# Designing an antibody Fv against a Rhodospirillales DUF3572 protein

The site on this DUF3572 domain-containing protein from Rhodospirillales posed a mixed chemical problem: a helix carrying greasy side chains between an acid and a base, flanked by loops with exposed backbone. A binder had to cover the nonpolar surface while accommodating the polar groups. All structures and binding effects described here were computed, and none was measured.

Target: MHDTMLSPASAEVTALRALAWLVTDQDRAMRFLALTGCDSQTLRQRAGEAEVLGAVLDFLLDDESALLAFADEVDLPAQSVALARHALPGALRR

Starting Fv: VH: EVQLVESGGGLVQPGGSLRLSCAASGFIFNLYEMHWVRQAPGKGLEWVGALLPIDVTRYNSNLKSRFTISRDTSKNTVYLQMNSLRAEDTAVYYCARGRLPGGSLLLPYWGQGTLVTVSS VL: DIQMTQSPSSLSASVGDRVTITCRASESISIFLSWYQQKPGKAPKLLIYNANTLQSGVPSRFSGSGSGTDFTLTISSLQPEDFATYYCKQDYDVPFTFGQGTKVEIK

The predicted pose of the binder on its target:
């Protein structure tokens, strides 16, 4: 097994930090919205919901360049993103 | 060099309202969660709530109807609005910044606290 | 809400003593427990997280153990600066909760 688990609380905060980071760049934000079918209004209204947070982490996990840029900027090991995804509700819906 | 400075404490009558401020510096304010923790005189620590990224809030179950956490990003300041104050709300109120160094939401950075006294 | 119960509420000890403080969670919190030290008039200071990992700058005489519901903080040889109140905190889920504290006093 891998060596790190995340608590539910830390997984939520990791995902929210990822969302905050993602929306700081217009190109990243537009690509996320296009790939997920989410609009910006839905994102604002539902940011705290597990489904939205899971989608944010899945977006990063499917884009290694974005994942590494996020991890570097926010002082987290890149593995923490995958661990956070597994700790959030809905991980089994992949 | 994370720095957190609370202010706005003081004497207030029961039923009154008070807004505390926490001025923050030394980090990217939008990306980090900010917490409020209180301590009644001679008593233990009690988590009040947190402002998470994208302004998502979480509260102690017993306080959420009366307390609201918000921020002003232009001033790098987090607020705790306290309404319908009671004698049991008398405490030192700390703000703290969270950190995620390996799977836990930790509170390594604290301000010095501000005292709120309800009554007299 | 997850309740945290510390034991003992206070203890008296001499410099050089081995001190053990326990903390029990009302339900499993896996390893997600932290310990804080607080001196009078000061904000709490993080000592240990993830049950057994020392925060940077914390002396090696502090150690933690446990998982699930039962956790222990040990100070292997108490120093004059260690007389303080110690709190456990569950870091598993909101609302975060602290134990009621353990005051370590000079004998």
């Amino acid at each position: 097994m891998h060596d790190t688990m995340l608590s539910p609380a830390s997984a939520e905060v990791t995902a929210l930090r990822a969302l905050a980071w993602l929306v700081t760049d217009q190109d990243r934000a537009m690509r996320f919205l296009a790939l997920t079918g989410c609009d910006s209004q839905t994102l604002r209204q539902r940011a705290g919901e597990a489904e939205v947070l899971g989608a944010v982490l899945d977006f990063l996990l499917d884009d290694e360049s974005a994942l590494l840029a996020f991890a570097d900027e926010v002082d987290l090991p890149a593995q923490s993103v995958a661990l956070a995804r597994h700790a959030l509700p809905g991980a089994l819906r992949r | 060099e994370v720095q957190l400075v609370e202010s706005g404490g003081g004497l207030v009558q029961p039923g009154g309202s008070l807004r505390l401020s926490c001025a923050a510096s030394g980090f990217i304010f939008n990306l980090y969660e900010m917490h409020w923790v209180r301590q009644a005189p001679g008593k233990g620590l009690e988590w009040v709530g947190a402002l998470l990224p994208i302004d998502v809030t979480r509260y102690n179950s017993n306080l959420k109807s009366r307390f609201t956490i918000s921020r002003d990003t232009s001033k790098n300041t987090v607020y705790l609005q306290m309404n319908s104050l009671r004698a049991e709300d008398t405490a030192v109120y700390y703000c703290a910044r969270g950190r995620l160094p390996g799977g836990s939401l930790l509170l390594p950075y604290w301000g010095q606290g501000t005292l709120v006294t309800v009554s007299s | 809400d997850i309740q945290m119960t510390q034991s003992p509420s206070s203890l008296s000890a001499s410099v050089g003593d081995r001190v053990t403080i326990t903390c029990r969670a009302s339900e499993s919190i896996s390893i997600f427990l932290s310990w804080y030290q607080q001196k009078p008039g000061k904000a709490p200071k993080l000592l240990i997280y993830n049950a057994n990992t020392l925060q940077s700058g914390v002396p090696s005489r502090f150690s933690g153990s446990g998982s699930g519901t039962d956790f222990t903080l040990t100070i292997s040889s108490l120093q004059p600066e260690d007389f303080a109140t110690y709190y456990c905190k569950q870091d598993y889920d909101v609302p975060f909760t602290f134990g009621q504290g353990t005051k370590v006093e000079i004998k």

Binder residues carry H: or L: for the heavy or light chain, and target residues have no prefix. Numbering is sequential along each chain, not by an antibody scheme.

Initially, CDR-H2 lay against the helix, H:Arg58 and H:Glu33 paired with Glu12 and Arg17, and the light chain covered Met5 through Ala9. Each trial was compared with the current lead, beginning with this design.

## 1. H:R58Y and H:R99K

With H:R58Y and H:R99K, predicted binding was much weaker. H:Arg58 in CDR-H2 had formed a salt bridge with Glu12, which neutral tyrosine cannot replace, whereas H:Arg99 in CDR-H3 had no stable contact. The variant could not be placed reliably on the target.

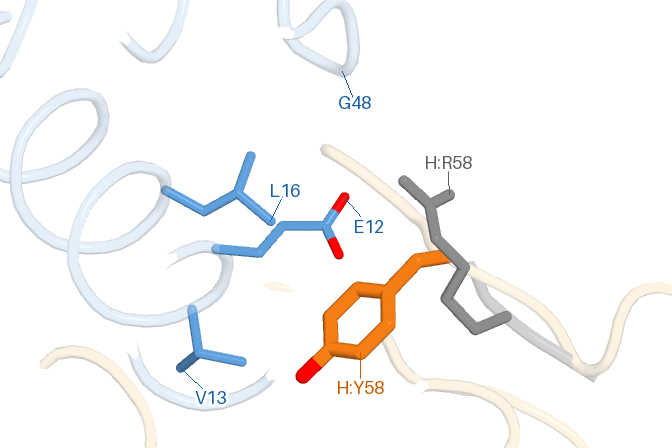
H:R58Y near Glu12, Val13, Leu16 and Gly48, with the old side chain gray, the new one orange and target residues blue. Only one of the repeated predictions is pictured each time, with dashes for its possible hydrogen bonds; the text counts only contacts that most of the models share.

## 2. H:R58Y and H:P108A

Pairing H:R58Y with H:P108A was expected to reduce affinity sharply. H:Pro108 in CDR-H3 had made no lasting contact, and again no dependable pose emerged. The shared loss of the Glu12 salt bridge was the likeliest explanation for both results.

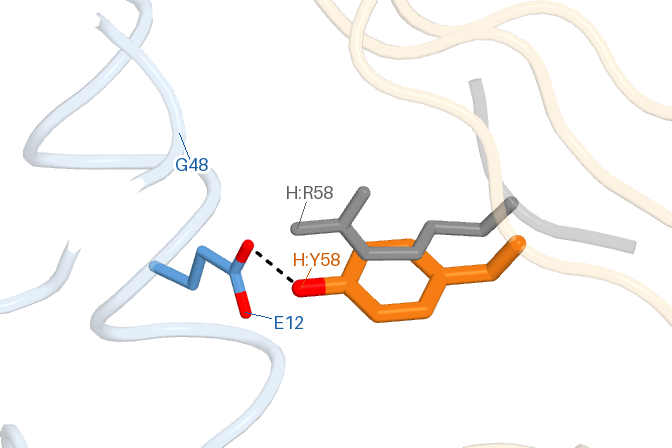
H:R58Y beside Glu12 and Gly48.

## 3. H:L31E and L:F32Y

Together, H:L31E and L:F32Y were predicted to be beneficial, and this variant became the lead. In CDR-L1, tyrosine kept phenylalanine's packing on Leu6 and Ser7 and hydrogen-bonded to the Met5 backbone. In CDR-H1, glutamate gave up leucine's contacts with Arg17 and Ala20. Elsewhere, H:Val56 reached Ala47 and Gly48, and L:Tyr92 reached Ser7, while L:Asp91 lost its backbone hydrogen bond to Ser7. Neither mutation could be credited alone.

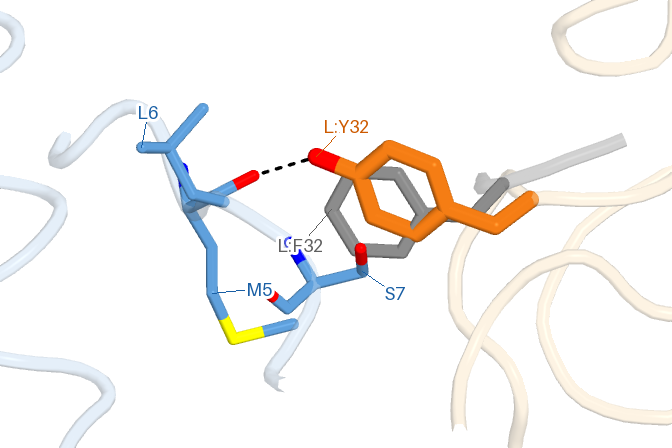
L:F32Y beside Met5, Leu6 and Ser7.

## 4. H:P53Y, H:G103W and L:Y92L

The combination of H:P53Y, H:G103W and L:Y92L was predicted to weaken binding greatly. H:Pro53 had rested on Val13, Leu16 and Arg17, and the H:Gly103 backbone had bonded to Ser10. L:Tyr92 in CDR-L3 had covered Ser7 and Pro8 and made a backbone hydrogen bond with Ala9. With no reliable pose, crowding by the new rings and loss of the tyrosine's surface both remained possible causes.

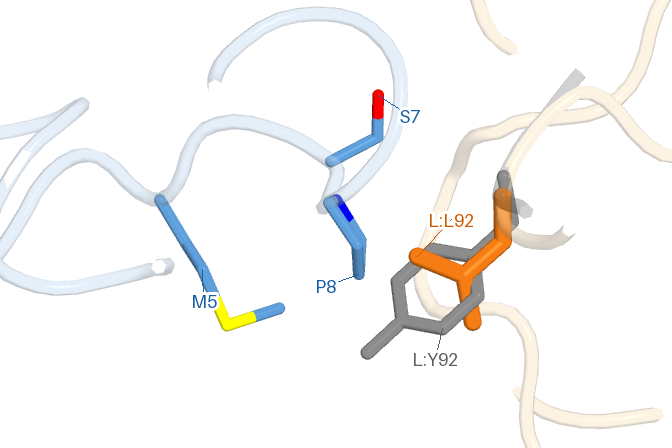
L:Y92L, overlaid on the lead's pose, near Met5, Ser7 and Pro8.

## 5. H:R58T and L:D91G

Predicted affinity was far lower with H:R58T and L:D91G, and the pose was uncertain. In this lead, H:Arg58 paired with Glu12, lay against Gly48 and hydrogen-bonded to its backbone. Threonine has neither the charge nor the reach for that. L:Asp91 had only grazed Ser7 and Ala9, although glycine might have loosened CDR-L3.

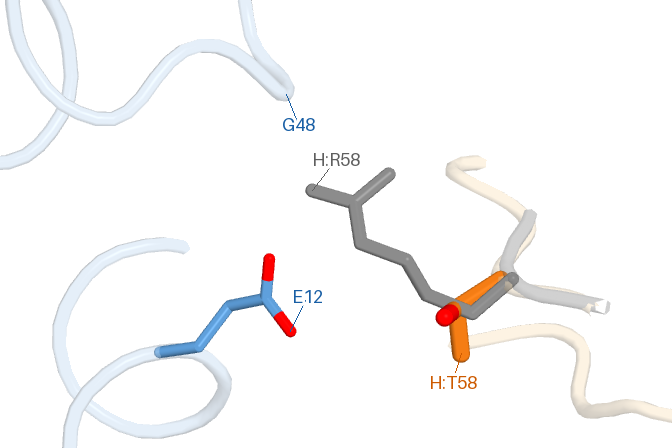
H:R58T, overlaid on the lead's pose, near Glu12 and Gly48.

## 6. H:M34L and L:Y32F

H:M34L with the reversion L:Y32F was predicted to be neutral, so the lead stood. Position H:34 had no stable contact with either side chain. L:Phe32 traded the Met5 hydrogen bond for packing, while L:Asp93 left Pro8. The tyrosine hydroxyl therefore appeared dispensable.

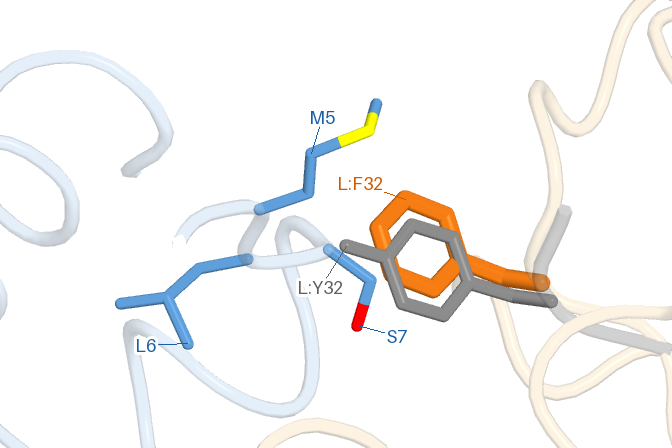
L:Y32F against Met5, Leu6 and Ser7.

## 7. H:P53W and L:D93L

Introducing H:P53W and L:D93L was predicted to be strongly deleterious, and no trustworthy pose was found. As with tyrosine earlier, a large ring probably could not fit where proline met Val13, Leu16 and Arg17. Replacing L:Asp93, which had touched Pro8, may also have mattered.

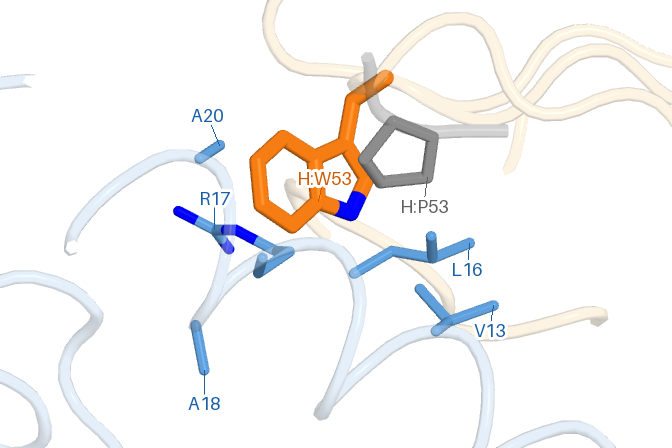
H:P53W, overlaid on the lead's pose, near Val13, Leu16, Arg17 and Ala20.

## 8. H:R58Y, H:G102D and L:F96L

For H:R58Y, H:G102D and L:F96L, predicted binding was much weaker. H:Tyr58 only brushed Glu12 and Gly48, reproducing neither of arginine's polar interactions. The smaller L:Leu96 lost phenylalanine's packing on Ala9. Position H:102 stayed marginal, skimming Ser10 instead of Arg17.

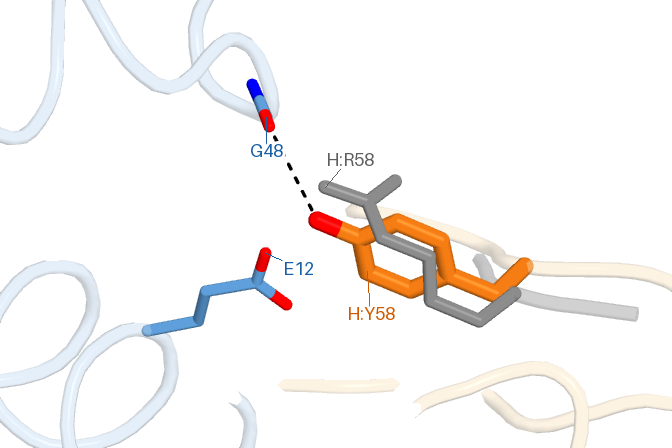
H:R58Y next to Glu12 and Gly48.

## 9. H:R58E and L:S30L

H:R58E combined with L:S30L was expected to reduce affinity. Glutamate replaced the salt bridge with a like charge near Glu12 and lost the Gly48 contacts. Neither residue at L:30 engaged the target steadily. Repulsion was a plausible cause, but the contacts did not explain why the penalty was smaller than in variants with neutral residues at H:58.

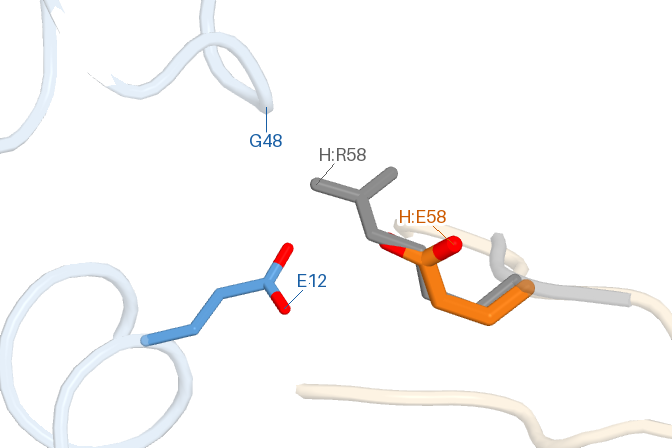
H:R58E near Glu12 and Gly48.

## 10. H:R58F and L:Y32W

Substituting H:R58F and L:Y32W was predicted to weaken binding severely, and the variant had no dependable placement. Phenylalanine offered no polar partner for Glu12 or the Gly48 backbone. That loss might have sufficed, leaving it unclear whether tryptophan could fit against Met5, Leu6 and Ser7.

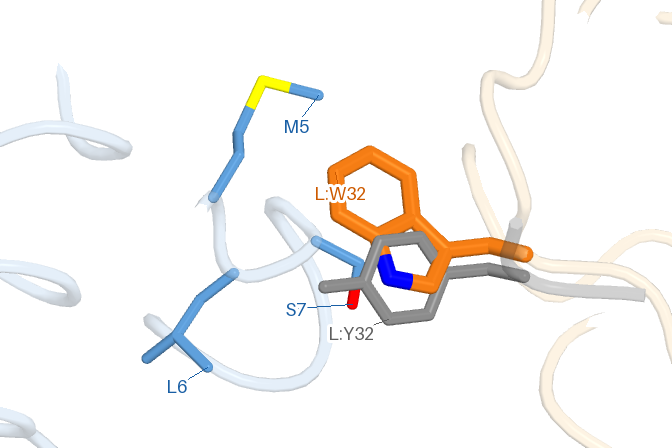
L:Y32W, overlaid on the lead's pose, near Met5, Leu6 and Ser7.

## 11. H:L52Q, H:L105Y and L:S30R

Predicted affinity was far lower after H:L52Q, H:L105Y and L:S30R. H:Leu52 had packed on Leu16 and H:Leu105 on Ala9 and Val13, while L:Ser30 had no stable contact. A polar amide beside Leu16 or a bulky ring against the helix could have been responsible, but the pose was too uncertain to tell.

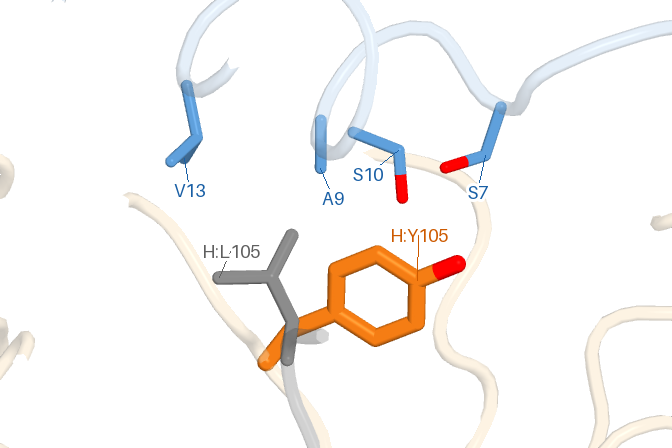
H:L105Y, overlaid on the lead's pose, near Ser7, Ala9, Ser10 and Val13.

## 12. H:L52M and H:R58K

The pair H:L52M and H:R58K was predicted to be deleterious. Methionine still packed on Leu16, and lysine still paired with Glu12, but the Gly48 contacts vanished. This suggested that arginine's broad guanidinium group supplied more than charge, although methionine may have shared the cost.

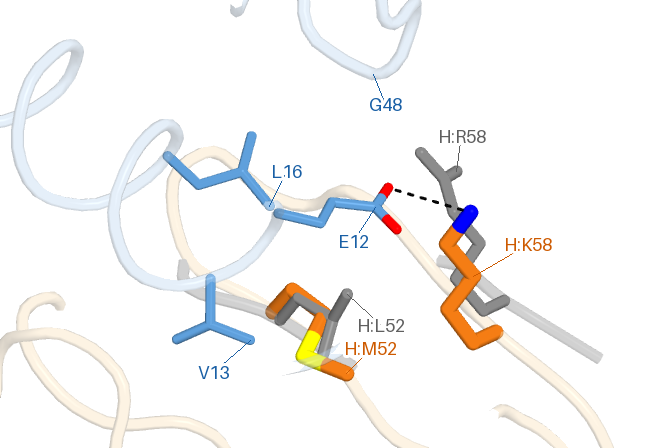
H:L52M and H:R58K near Glu12, Val13, Leu16 and Gly48.

## 13. H:V56G, H:P101G and L:D93N

Together, H:V56G, H:P101G and L:D93N were expected to reduce affinity substantially. Glycine removed H:Val56's packing on Leu16, Ala47 and Gly48, and H:Pro101's faint touch on Arg17. L:Asn93 only skimmed Pro8 and Ala9. The pose shifted, breaking the hydrogen bond from H:Arg58 to Gly48 and bringing H:Glu31 against Trp21 and near the like-charged Glu73. Lost packing and looser loops probably both contributed.

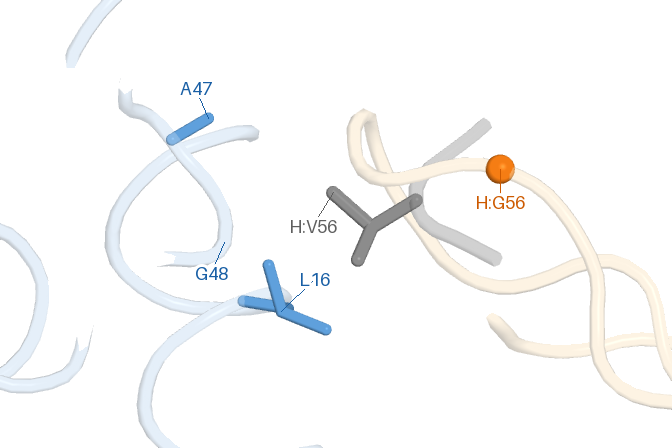
H:V56G near Leu16, Ala47 and Gly48.

## 14. H:G103N and L:Y32F

With H:G103N and L:Y32F, predicted binding was stronger, and the variant became the lead. L:Phe32 again packed on Met5, Leu6 and Ser7. H:Asn103 merely grazed Ser10, losing glycine's backbone hydrogen bond, while H:Glu33 gained Val13 and L:Asp93 left Pro8. The reversion's neutral showing in trial 6 pointed tentatively to asparagine, but its contacts did not explain the gain.

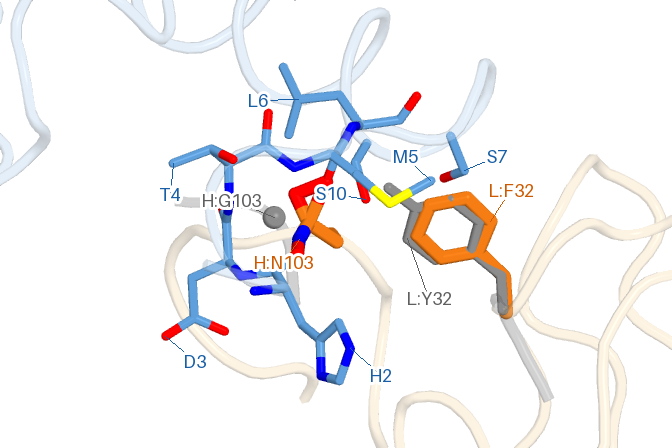
L:Y32F and H:G103N near Met5, Leu6, Ser7 and Ser10.

## 15. H:E31L and H:L100I

H:E31L with H:L100I was predicted to weaken binding. Yet contacts were added where neither predecessor had stable ones: H:Leu31 packed on Ala20 and bonded through its backbone to Arg17, and H:Ile100 packed on Ser10 and Val13. H:Asn103 also gained a backbone bond with Ser7. These contacts did not explain the decline, though glutamate at H:31 may have offered longer-range attraction to Arg17.

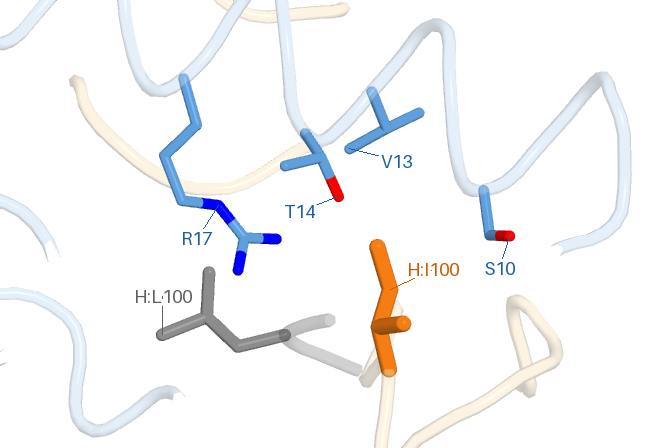
H:L100I near Ser10, Val13, Thr14 and Arg17, with the previous binder overlaid on the new pose.

## 16. H:R58F and H:N103R

Combining H:R58F and H:N103R was predicted to be strongly deleterious, with no reliable pose. Phenylalanine again removed the groups that bonded to Glu12 and Gly48. That likely masked any effect of arginine at H:103, where asparagine had scarcely reached Ser10.

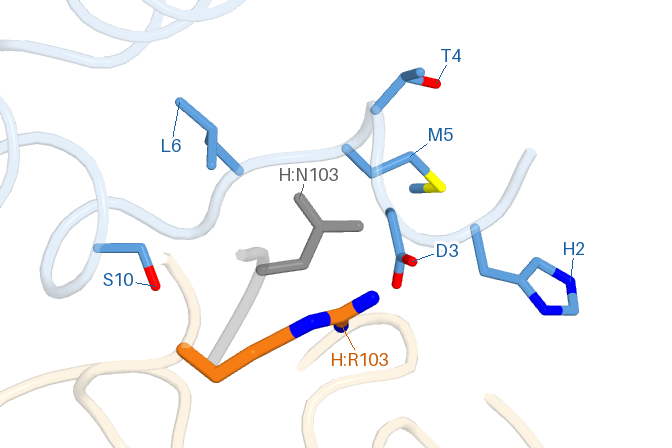
H:N103R, overlaid on the lead's pose, near Asp3, Met5, Leu6 and Ser10.

## 17. H:N103S, H:L105E and L:S30Y

The set H:N103S, H:L105E and L:S30Y was expected to enhance affinity and became the lead. H:Glu105 exchanged leucine's packing on Ala9 and Val13 for a hydrogen bond to Ser10, whose hydroxyl suits a carboxylate partner. L:Tyr30 packed on Met5, which serine had hardly reached, while H:Ser103 made no stable contact. L:Asp93 regained Pro8, and H:Ile54 left Ala47. Either new interaction at H:105 or L:30 could have helped, but neither was tested alone.

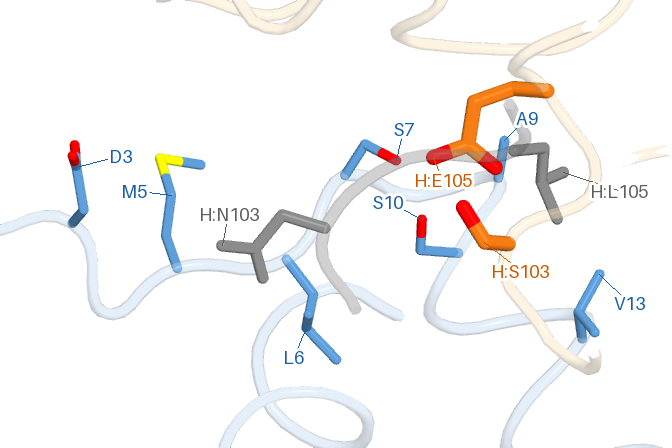
H:L105E and H:N103S near Met5, Ser7, Ala9, Ser10 and Val13.

## What the predictions favored

The trial 17 design was the best overall, with a confidently modelled interface and predicted binding far stronger than at the start. Its net mutations were H:L31E, H:G103S, H:L105E and L:S30Y.

Final Fv: VH: EVQLVESGGGLVQPGGSLRLSCAASGFIFNEYEMHWVRQAPGKGLEWVGALLPIDVTRYNSNLKSRFTISRDTSKNTVYLQMNSLRAEDTAVYYCARGRLPGSSELLPYWGQGTLVTVSS VL: DIQMTQSPSSLSASVGDRVTITCRASESIYIFLSWYQQKPGKAPKLLIYNANTLQSGVPSRFSGSGSGTDFTLTISSLQPEDFATYYCKQDYDVPFTFGQGTKVEIK

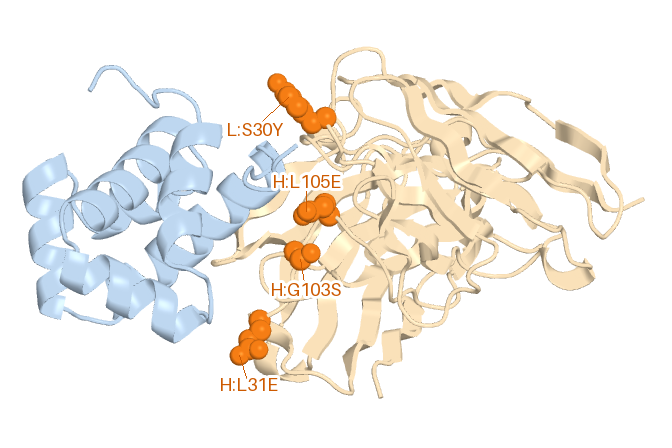
The final complex, with the target pale blue, the binder pale orange and side chains that differ from the start as orange spheres.

The predictions most consistently favored arginine at H:58, bridging Glu12 and the Gly48 backbone. Every variant replacing it fared worse, even with lysine, although each carried other mutations. Beside it, they favored compact nonpolar residues: H:Leu52, H:Pro53, H:Ile54 and H:Val56 covered the helix around Leu16, with the valine also reaching Ala47 and Gly48.

Along Met5 through Ala9, the favored side chains were aromatic: tyrosine at L:30 and L:92, phenylalanine or tyrosine at L:32, and phenylalanine at L:96. With less direct support, the predictions favored glutamate at H:105 facing Ser10, glutamate at H:31 and a small polar residue at H:103.

They argued against neutral or acidic residues at H:58 and large rings at H:53, and more tentatively against glycine at H:56 or glutamine at H:52. Added contacts alone were no assurance of higher predicted affinity.